Researcher: The target is a PIN domain-containing protein from an Acidobacteriota bacterium: MKVHVLDANALYRFLTGGPGAEAVGRLFKGARDAEQPLRMSVVNWGEVYYTIARAQGFTETAKIMERVKLLPLAILEAGEAVTTRAAKLKAGYGLHYADCFAAATTPAGGVLVTSDTKDFKRIPGLRILSLPEHTGQSRGS

The starting minibinder is: EEDFIDEEFLKLFAKVGQKFGHGNDKERLKQFIKILAILAEILGDPPPDPDIIKKVFDEVKNEKK

Predicted starting complex, target first:
Amino acid sequence: MKVHVLDANALYRFLTGGPGAEAVGRLFKGARDAEQPLRMSVVNWGEVYYTIARAQGFTETAKIMERVKLLPLAILEAGEAVTTRAAKLKAGYGLHYADCFAAATTPAGGVLVTSDTKDFKRIPGLRILSLPEHTGQSRGS
Amino acid sequence: EEDFIDEEFLKLFAKVGQKFGHGNDKERLKQFIKILAILAEILGDPPPDPDIIKKVFDEVKNEKK
């Protein structure tokens, strides 16, 4: 079974009910049924964290994100090896650094789940599952 | 044994739906109900009663006044 990796926007859309939330929900159901969690870089986890924290404050965000951990989602650490891969992607293709961690976290034969396919398509050999785009959606930075 | 989606869970995620949902209150509520149904299925819980979800959603809105 293919490994699916979420970027920050994919998780955020699921949590907020935005475009593609149902597709991410189906991936979570499949991950639970297969006992094979979706994966996410801790760097992209941090992006969701601070996006919610800016609006909800740290106490509420900590509680929310602890409940999110009940989902079949493995948050992967950013050690030296994955960071070096992300740095090479940054230098080679010029994506935002956090996006480079999403790509670097995606194993060979795995699939990156994202709504921002234009940037990620610059990376050769990266498999992408595209979420629907939504007019007027803010991506926060 | 215990349900994962309790009143505290509903309150926490209602704040997300009120703050970050798209559209008017009616549309955001619909989005929130749908996501909770998906979460309940993933977590193995019964889907929350939409009337209870609405009450929690409205309570969170009133806390912002």

Modeller: Every structure and outcome here is predicted; none is measured.

Researcher: The first step is I35A with L39I, in the binder's second helix. Ile35 rests on target Phe14 and Gly17, and Leu39 on target Phe14 and Leu71. Would binding suffer?

Modeller: Yes, predicted binding suffers greatly, so the starting design stays. Ala35 only grazes its partners, and Ile39 keeps target Phe14 but loses Leu71. Thinner hydrophobic packing is the likely cause.

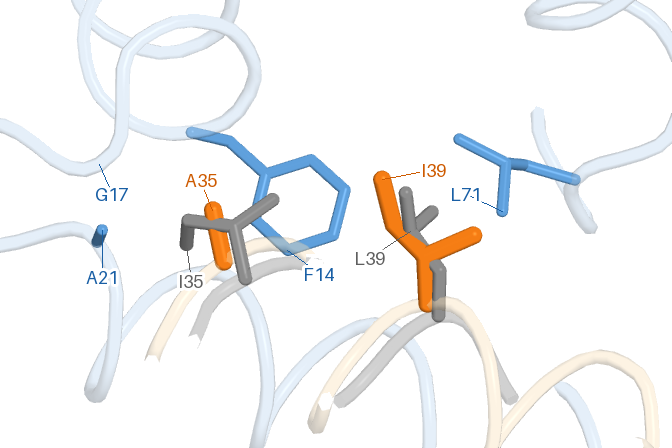
I35A and L39I, with old side chains in gray, new ones in orange, and target Phe14, Gly17, Ala21 and Leu71 in blue. Each close-up shows one of several predicted models, with close polar atoms joined by dashes; only those that persist from model to model count as bonds in the text.

Researcher: Next come K19H and E41D. Binder Lys19 touches target Ala55, while Glu41 forms a salt bridge with target Lys29 and a backbone hydrogen bond to Arg32. Which binds more tightly, this variant or the best design so far?

Modeller: Neither; they look equivalent in the prediction, and the mutations are dropped. Both new residues keep those contacts, suggesting that a shorter acid can still reach target Lys29.

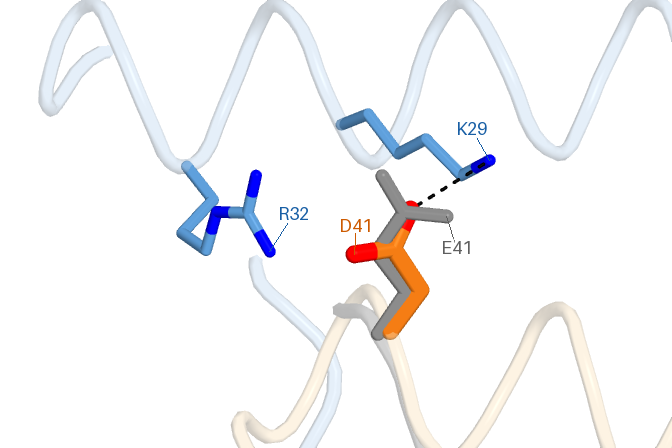
E41D beside target Lys29 and Arg32.

Researcher: Consider F4L, H22E and E41V. Binder Phe4 lies on target Leu70, its backbone bonded to Arg67. Binder His22 has no steady partner, and Glu41 engages target Lys29 and Arg32. Would binding be worse or better?

Modeller: Neither, as modelled, so nothing is kept. Leu4 still meets target Leu70, Glu22 reaches target Pro19, and Val41 leans on target Lys29. The salt bridge and both backbone bonds disappear, so they may be dispensable, or offset by the new contact.

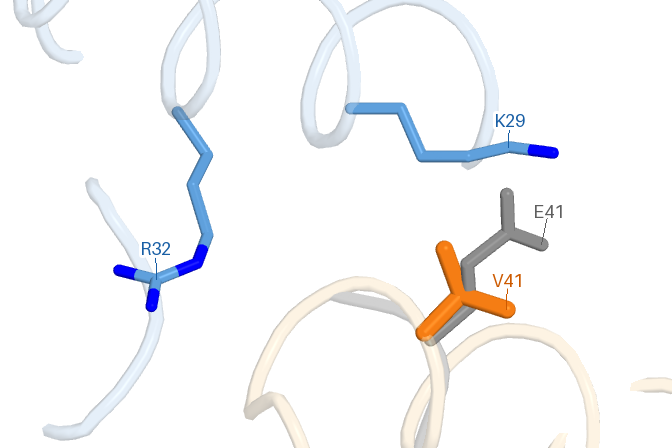
E41V with target Lys29 and Arg32.

Researcher: E8Y and E41Q replace the acids that pair with target Arg67 and Lys29, respectively. Do they reduce affinity?

Modeller: Yes, predicted affinity falls sharply, and both are discarded. The binder cannot be placed reliably, so its contacts are unknown. Since position 41 tolerates losing its charge in the previous step, I suspect E8Y more.

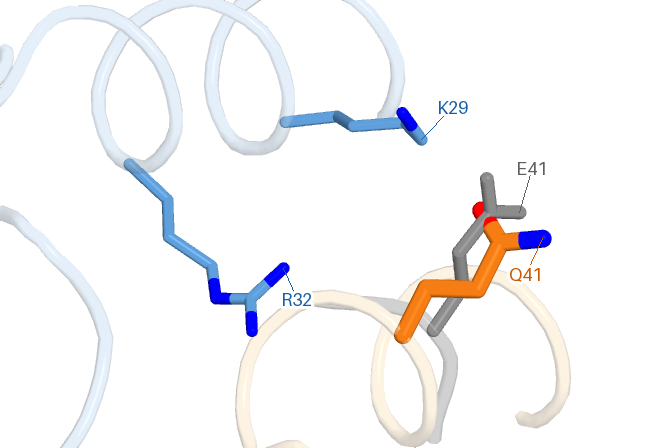
E41Q near target Lys29 and Arg32.

Researcher: F13I and K15I sit in the binder's first helix. Phe13 nestles among target Leu15, Ile64, Arg67 and Val68; Lys15 pairs with target Glu60 and bonds through its backbone to Gln56. Would these mutations compromise the hold?

Modeller: Yes, the computed hold weakens, and neither is retained. Ile13 merely brushes target Leu15, while Ile15 rests on target Gln56 without the salt bridge. Isoleucine probably cannot fill the aromatic ring's space.

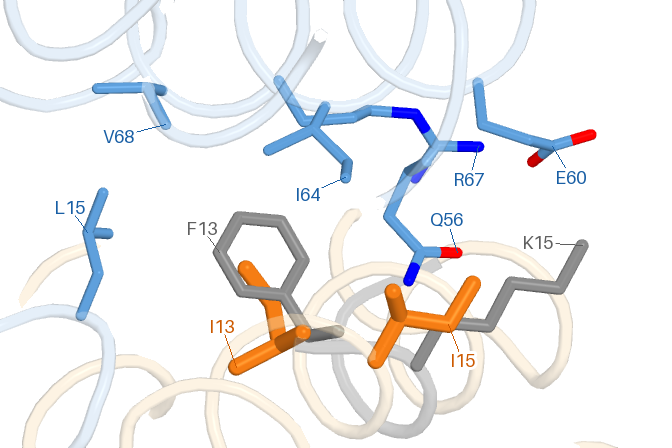
F13I and K15I among target Leu15, Gln56, Glu60, Ile64, Arg67 and Val68.

Researcher: Take F13E, V16T and L39F. Binder Phe13 occupies that same patch, Val16 touches target Thr16 and Ile64, and Leu39 touches target Phe14 and Leu71. My colleague thinks this variant binds more poorly. Is that true?

Modeller: Yes, far more poorly by prediction, so it is set aside. No dependable binding arrangement emerges. Burying a charge at position 13 is plausibly costly, though the other mutations may contribute.

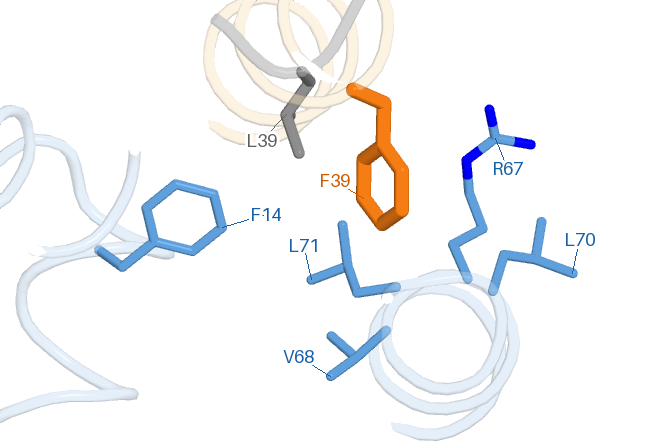
L39F with target Phe14, Arg67, Val68, Leu70 and Leu71.

Researcher: Now K19N and F20H. Binder Lys19 touches target Ala55, and Phe20 sits against target Tyr12, Thr16, Ile52 and Ala55. Would binding suffer?

Modeller: No, predicted binding improves, and both mutations enter the best design so far. Asn19 keeps target Ala55. His20 packs against target Tyr12, Thr16 and Thr51 and hydrogen-bonds to Tyr12. A polar ring may suit these hydroxyl-bearing neighbours, although its effect cannot be separated from that of Asn19.

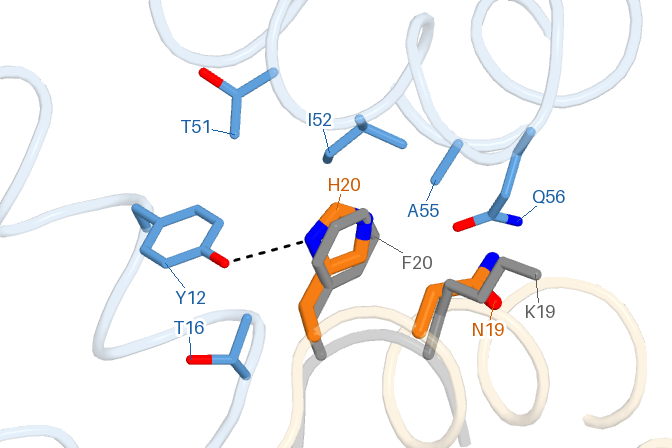
F20H and K19N with target Tyr12, Thr16, Thr51, Ile52, Ala55 and Gln56.

Researcher: This step combines E8D, L12F and Q31K. Binder Glu8 now pairs with target Lys63 and Arg67, Leu12 meets target Glu60, Lys63 and Ile64, and Gln31 touches target Gly17. Which binds more tightly, the variant or the best design so far?

Modeller: The best design so far, by a wide predicted margin, and it stays. Asp8 has no lasting contact, Phe12 keeps target Ile64 but shifts toward Ile52 and Gln56, and Lys31 hardly reaches target Gly17. The acid may be too short and the ring too bulky.

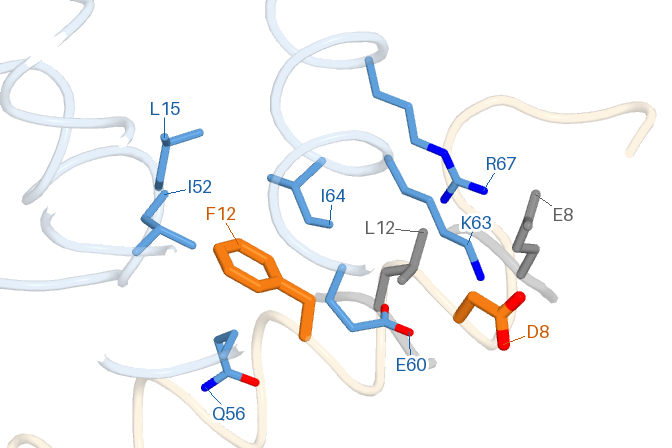
L12F and E8D with target Ile52, Gln56, Glu60, Lys63, Ile64 and Arg67.

Researcher: What of F13Q and I35V? Binder Phe13 currently contacts target Leu15 and Ile64, and Ile35 contacts target Phe14. Would they make binding worse or better?

Modeller: Much worse, as computed, so the pair is dropped. Gln13 touches target Leu15 and hydrogen-bonds to its backbone but loses Ile64. Val35 still meets target Phe14 and adds Ala21. That points tentatively to position 13, where a hydrogen bond may not repay the lost ring.

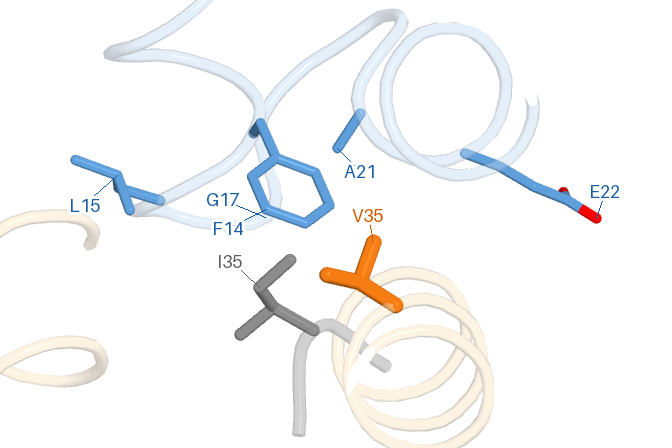
I35V with target Phe14, Leu15, Gly17, Ala21 and Glu22.

Researcher: Next are L12F, H20R and E41D. Binder Leu12 lies along target Glu60, Lys63 and Ile64; His20 engages target Tyr12, Thr16 and Thr51; Glu41 holds target Lys29 and Arg32. Does affinity drop?

Modeller: Yes, modelled affinity drops steeply, and none is kept. Phe12 retains only target Ile64, and Arg20 only target Tyr12, without the hydrogen bond. Asp41 adds a salt bridge to target Arg32, so the larger residues at 12 and 20 are the likelier causes.

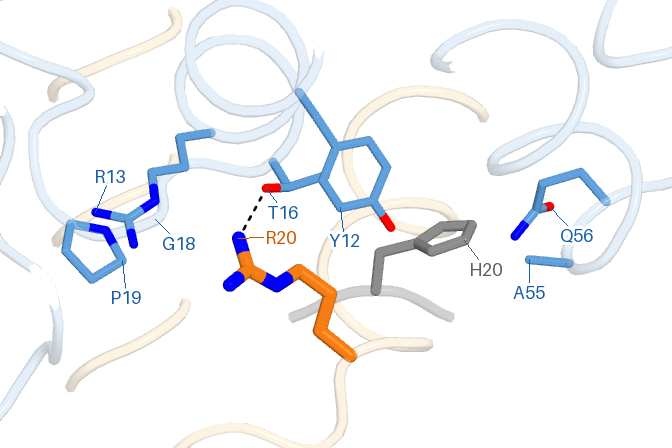
H20R with target Tyr12, Arg13, Thr16, Ala55 and Gln56.

Researcher: F13P and K15R replace the ring on target Leu15 and Ile64 and the lysine against target Gln56 and Glu60. Would they compromise the hold?

Modeller: Yes, severely in the prediction, so both are rejected. The binder sits differently, and neither new residue finds a steady partner. Proline removes the aromatic packing and probably distorts the first helix.

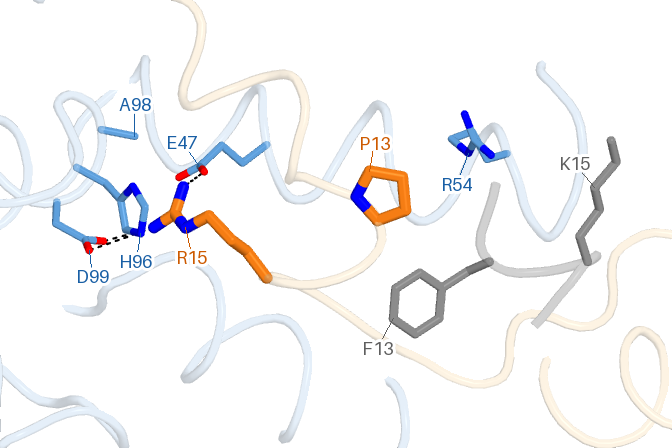
K15R and F13P, with the old binder laid onto the new pose, and target Glu47, Arg54, His96, Ala98 and Asp99.

Researcher: Consider E41F and L43S. Binder Glu41 engages target Lys29 and Arg32, and Leu43 covers target Leu70. My colleague expects poorer binding. What is your opinion?

Modeller: The prediction agrees with your colleague, and neither mutation stays. Phe41 lies on target Lys29 without the polar bonds, while Ser43 leaves target Leu70 and just skims Arg32. Since valine is tolerated at 41, the missing leucine or the bulky ring may matter more than the charge.

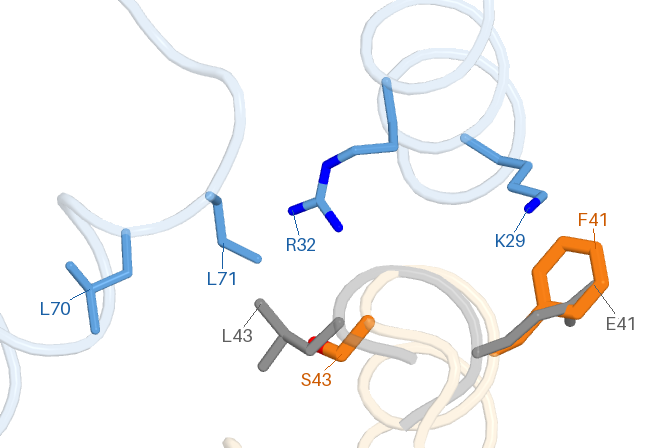
E41F and L43S with target Lys29, Arg32, Leu70 and Leu71.

Researcher: Now E8G and H20V. Binder Glu8 bridges target Lys63 and Arg67, and His20 bonds to target Tyr12 beside Thr16 and Thr51. Would binding suffer?

Modeller: Yes, predicted binding suffers heavily, so both are dropped. Gly8 loses the salt bridges, and Val20 touches target Tyr12 and Thr16 with no hydrogen bond. Either loss could matter, and glycine may also loosen the helix.

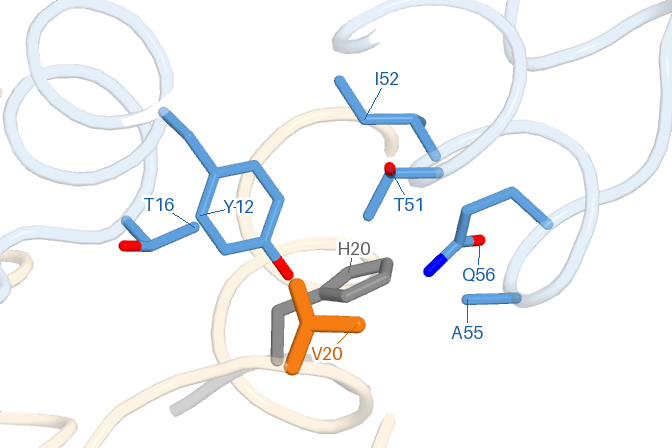
H20V with target Tyr12, Thr16, Thr51, Ile52, Ala55 and Gln56.

Researcher: This step pairs I35V with I38M. Binder Ile35 touches target Phe14, and Ile38 touches target Phe14 and Glu22. Which binds more tightly, the variant or the best design so far?

Modeller: The variant, by prediction, and both mutations carry forward. Val35 moves to target Leu15 and Thr16, while Met38 covers target Phe14, Ala21 and Glu22. Flexible methionine may follow this surface better beside a smaller neighbour. I35V fares badly alongside F13Q, so its own contribution is uncertain.

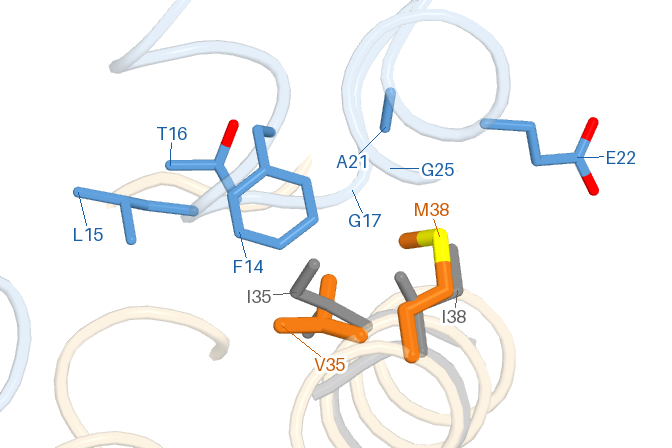
I38M and I35V with target Phe14, Leu15, Thr16, Ala21 and Glu22.

Researcher: Take F9Y and K34R. Binder Phe9 lies against target Arg67, and Lys34 against target Gly17 and Glu22. Would binding be worse or better?

Modeller: Worse, as modelled, so neither is adopted. Tyr9 adds target Lys63, and Arg34 bonds to the backbone of target Gly17 and pairs with Glu22. Binder Glu8 loses target Arg67, and binder Val16 loses target Ile64. Those losses may outweigh the gains, but the contacts give no clear explanation.

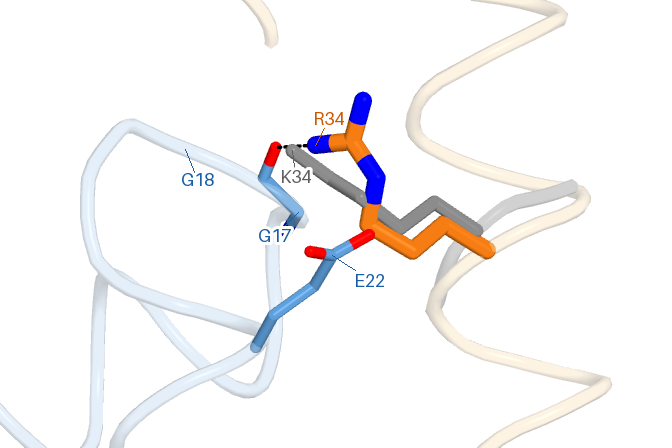
K34R beside target Gly17, Gly18 and Glu22.

Researcher: Next come D3V, K11R and K15L. Binder Asp3 and Lys11 have no steady target partners, while Lys15 forms a salt bridge with target Glu60. Do these mutations reduce affinity?

Modeller: No, they raise predicted affinity, and all join the best design so far. Val3 and Arg11 make no lasting contact, and binder Leu15 rests on target Glu60. Binder Asn19 gains a hydrogen bond to target Gln56, and His20 to the backbone of target Ile52. The helix may settle better despite losing salt bridges, but no single mutation can take credit.

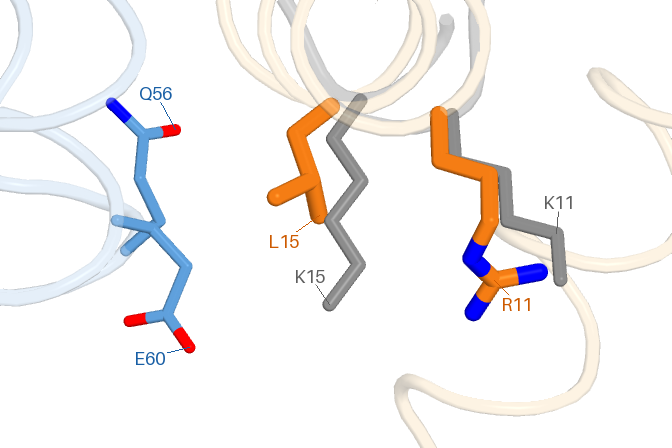
K15L and K11R with target Gln56 and Glu60.

Researcher: Consider N19L and I42H. Binder Asn19 touches target Ala55 and bonds to Gln56. Binder Ile42 sits among target Phe14, Phe28, Leu71 and Pro72, its backbone bonded to Arg32. Would these compromise the hold?

Modeller: Yes, the expected hold is far weaker, and both are discarded. With no trustworthy placement, I can only infer that histidine suits that hydrophobic pocket poorly, and that leucine forfeits the hydrogen bond to target Gln56.

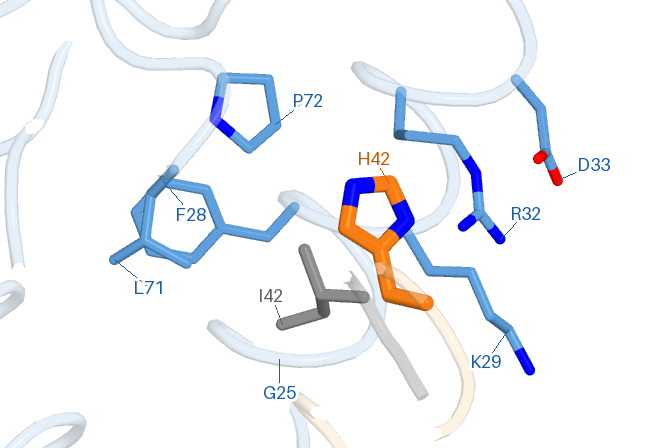
I42H, with the variant laid onto the earlier design's pose, near target Phe28, Lys29, Arg32, Leu71 and Pro72.

Researcher: Now F4Y, K34E and L43I. Binder Phe4 and Leu43 both touch target Leu70, while Lys34 bonds to the backbone of target Gly17 and pairs with Glu22. My colleague thinks this variant binds more poorly. Do you agree?

Modeller: No, predicted binding is comparable, and the best design so far stands. Tyr4 and Ile43 keep target Leu70. Glu34 loses its contacts, suggesting that the lysine's bonds are not essential.

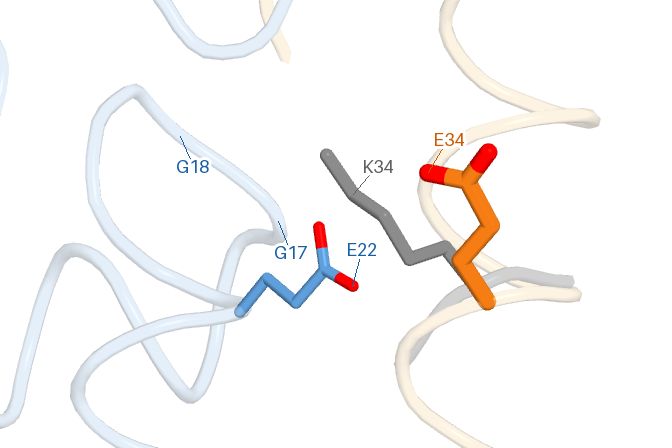
K34E beside target Gly17, Gly18 and Glu22.

Researcher: Which design is best overall?

Modeller: The one carrying D3V, K11R, K15L, K19N, F20H, I35V and I38M. It is predicted to bind far better than the start, with a confidently modelled interface: EEVFIDEEFLRLFALVGQNHGHGNDKERLKQFIKVLAMLAEILGDPPPDPDIIKKVFDEVKNEKK

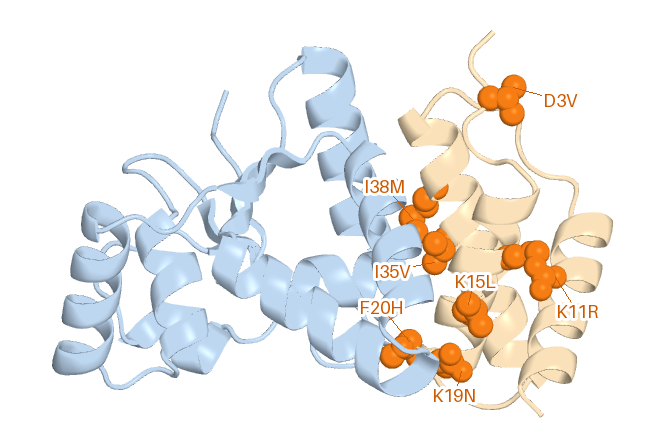
The final complex, with the target pale blue, the binder pale orange, and side chains that differ from the start as orange spheres.

Researcher: What does this target want from a binder?

Modeller: The mutations come in groups, so each preference is an inference. On the binder's first helix, the predictions favor Phe13 against target Arg67 and Val68, aliphatic Leu12 and Val16 on target Ile64, and Glu8 reaching target Arg67. They also favor compact hydrogen-bonding residues, Asn19 and His20, near target Gln56 and Tyr12.

On the second helix, they favor hydrophobic side chains: Val35 on target Leu15 and Thr16, Met38, Leu39 and Ile42 around target Phe14, and leucine or isoleucine at 43 on target Leu70. The charges at binder positions 15, 34 and 41 look negotiable.

The predictions argue against replacing binder Phe13 or Glu8, and against phenylalanine at 12, arginine or valine at 20, alanine at 35, and polar residues at 42 or 43.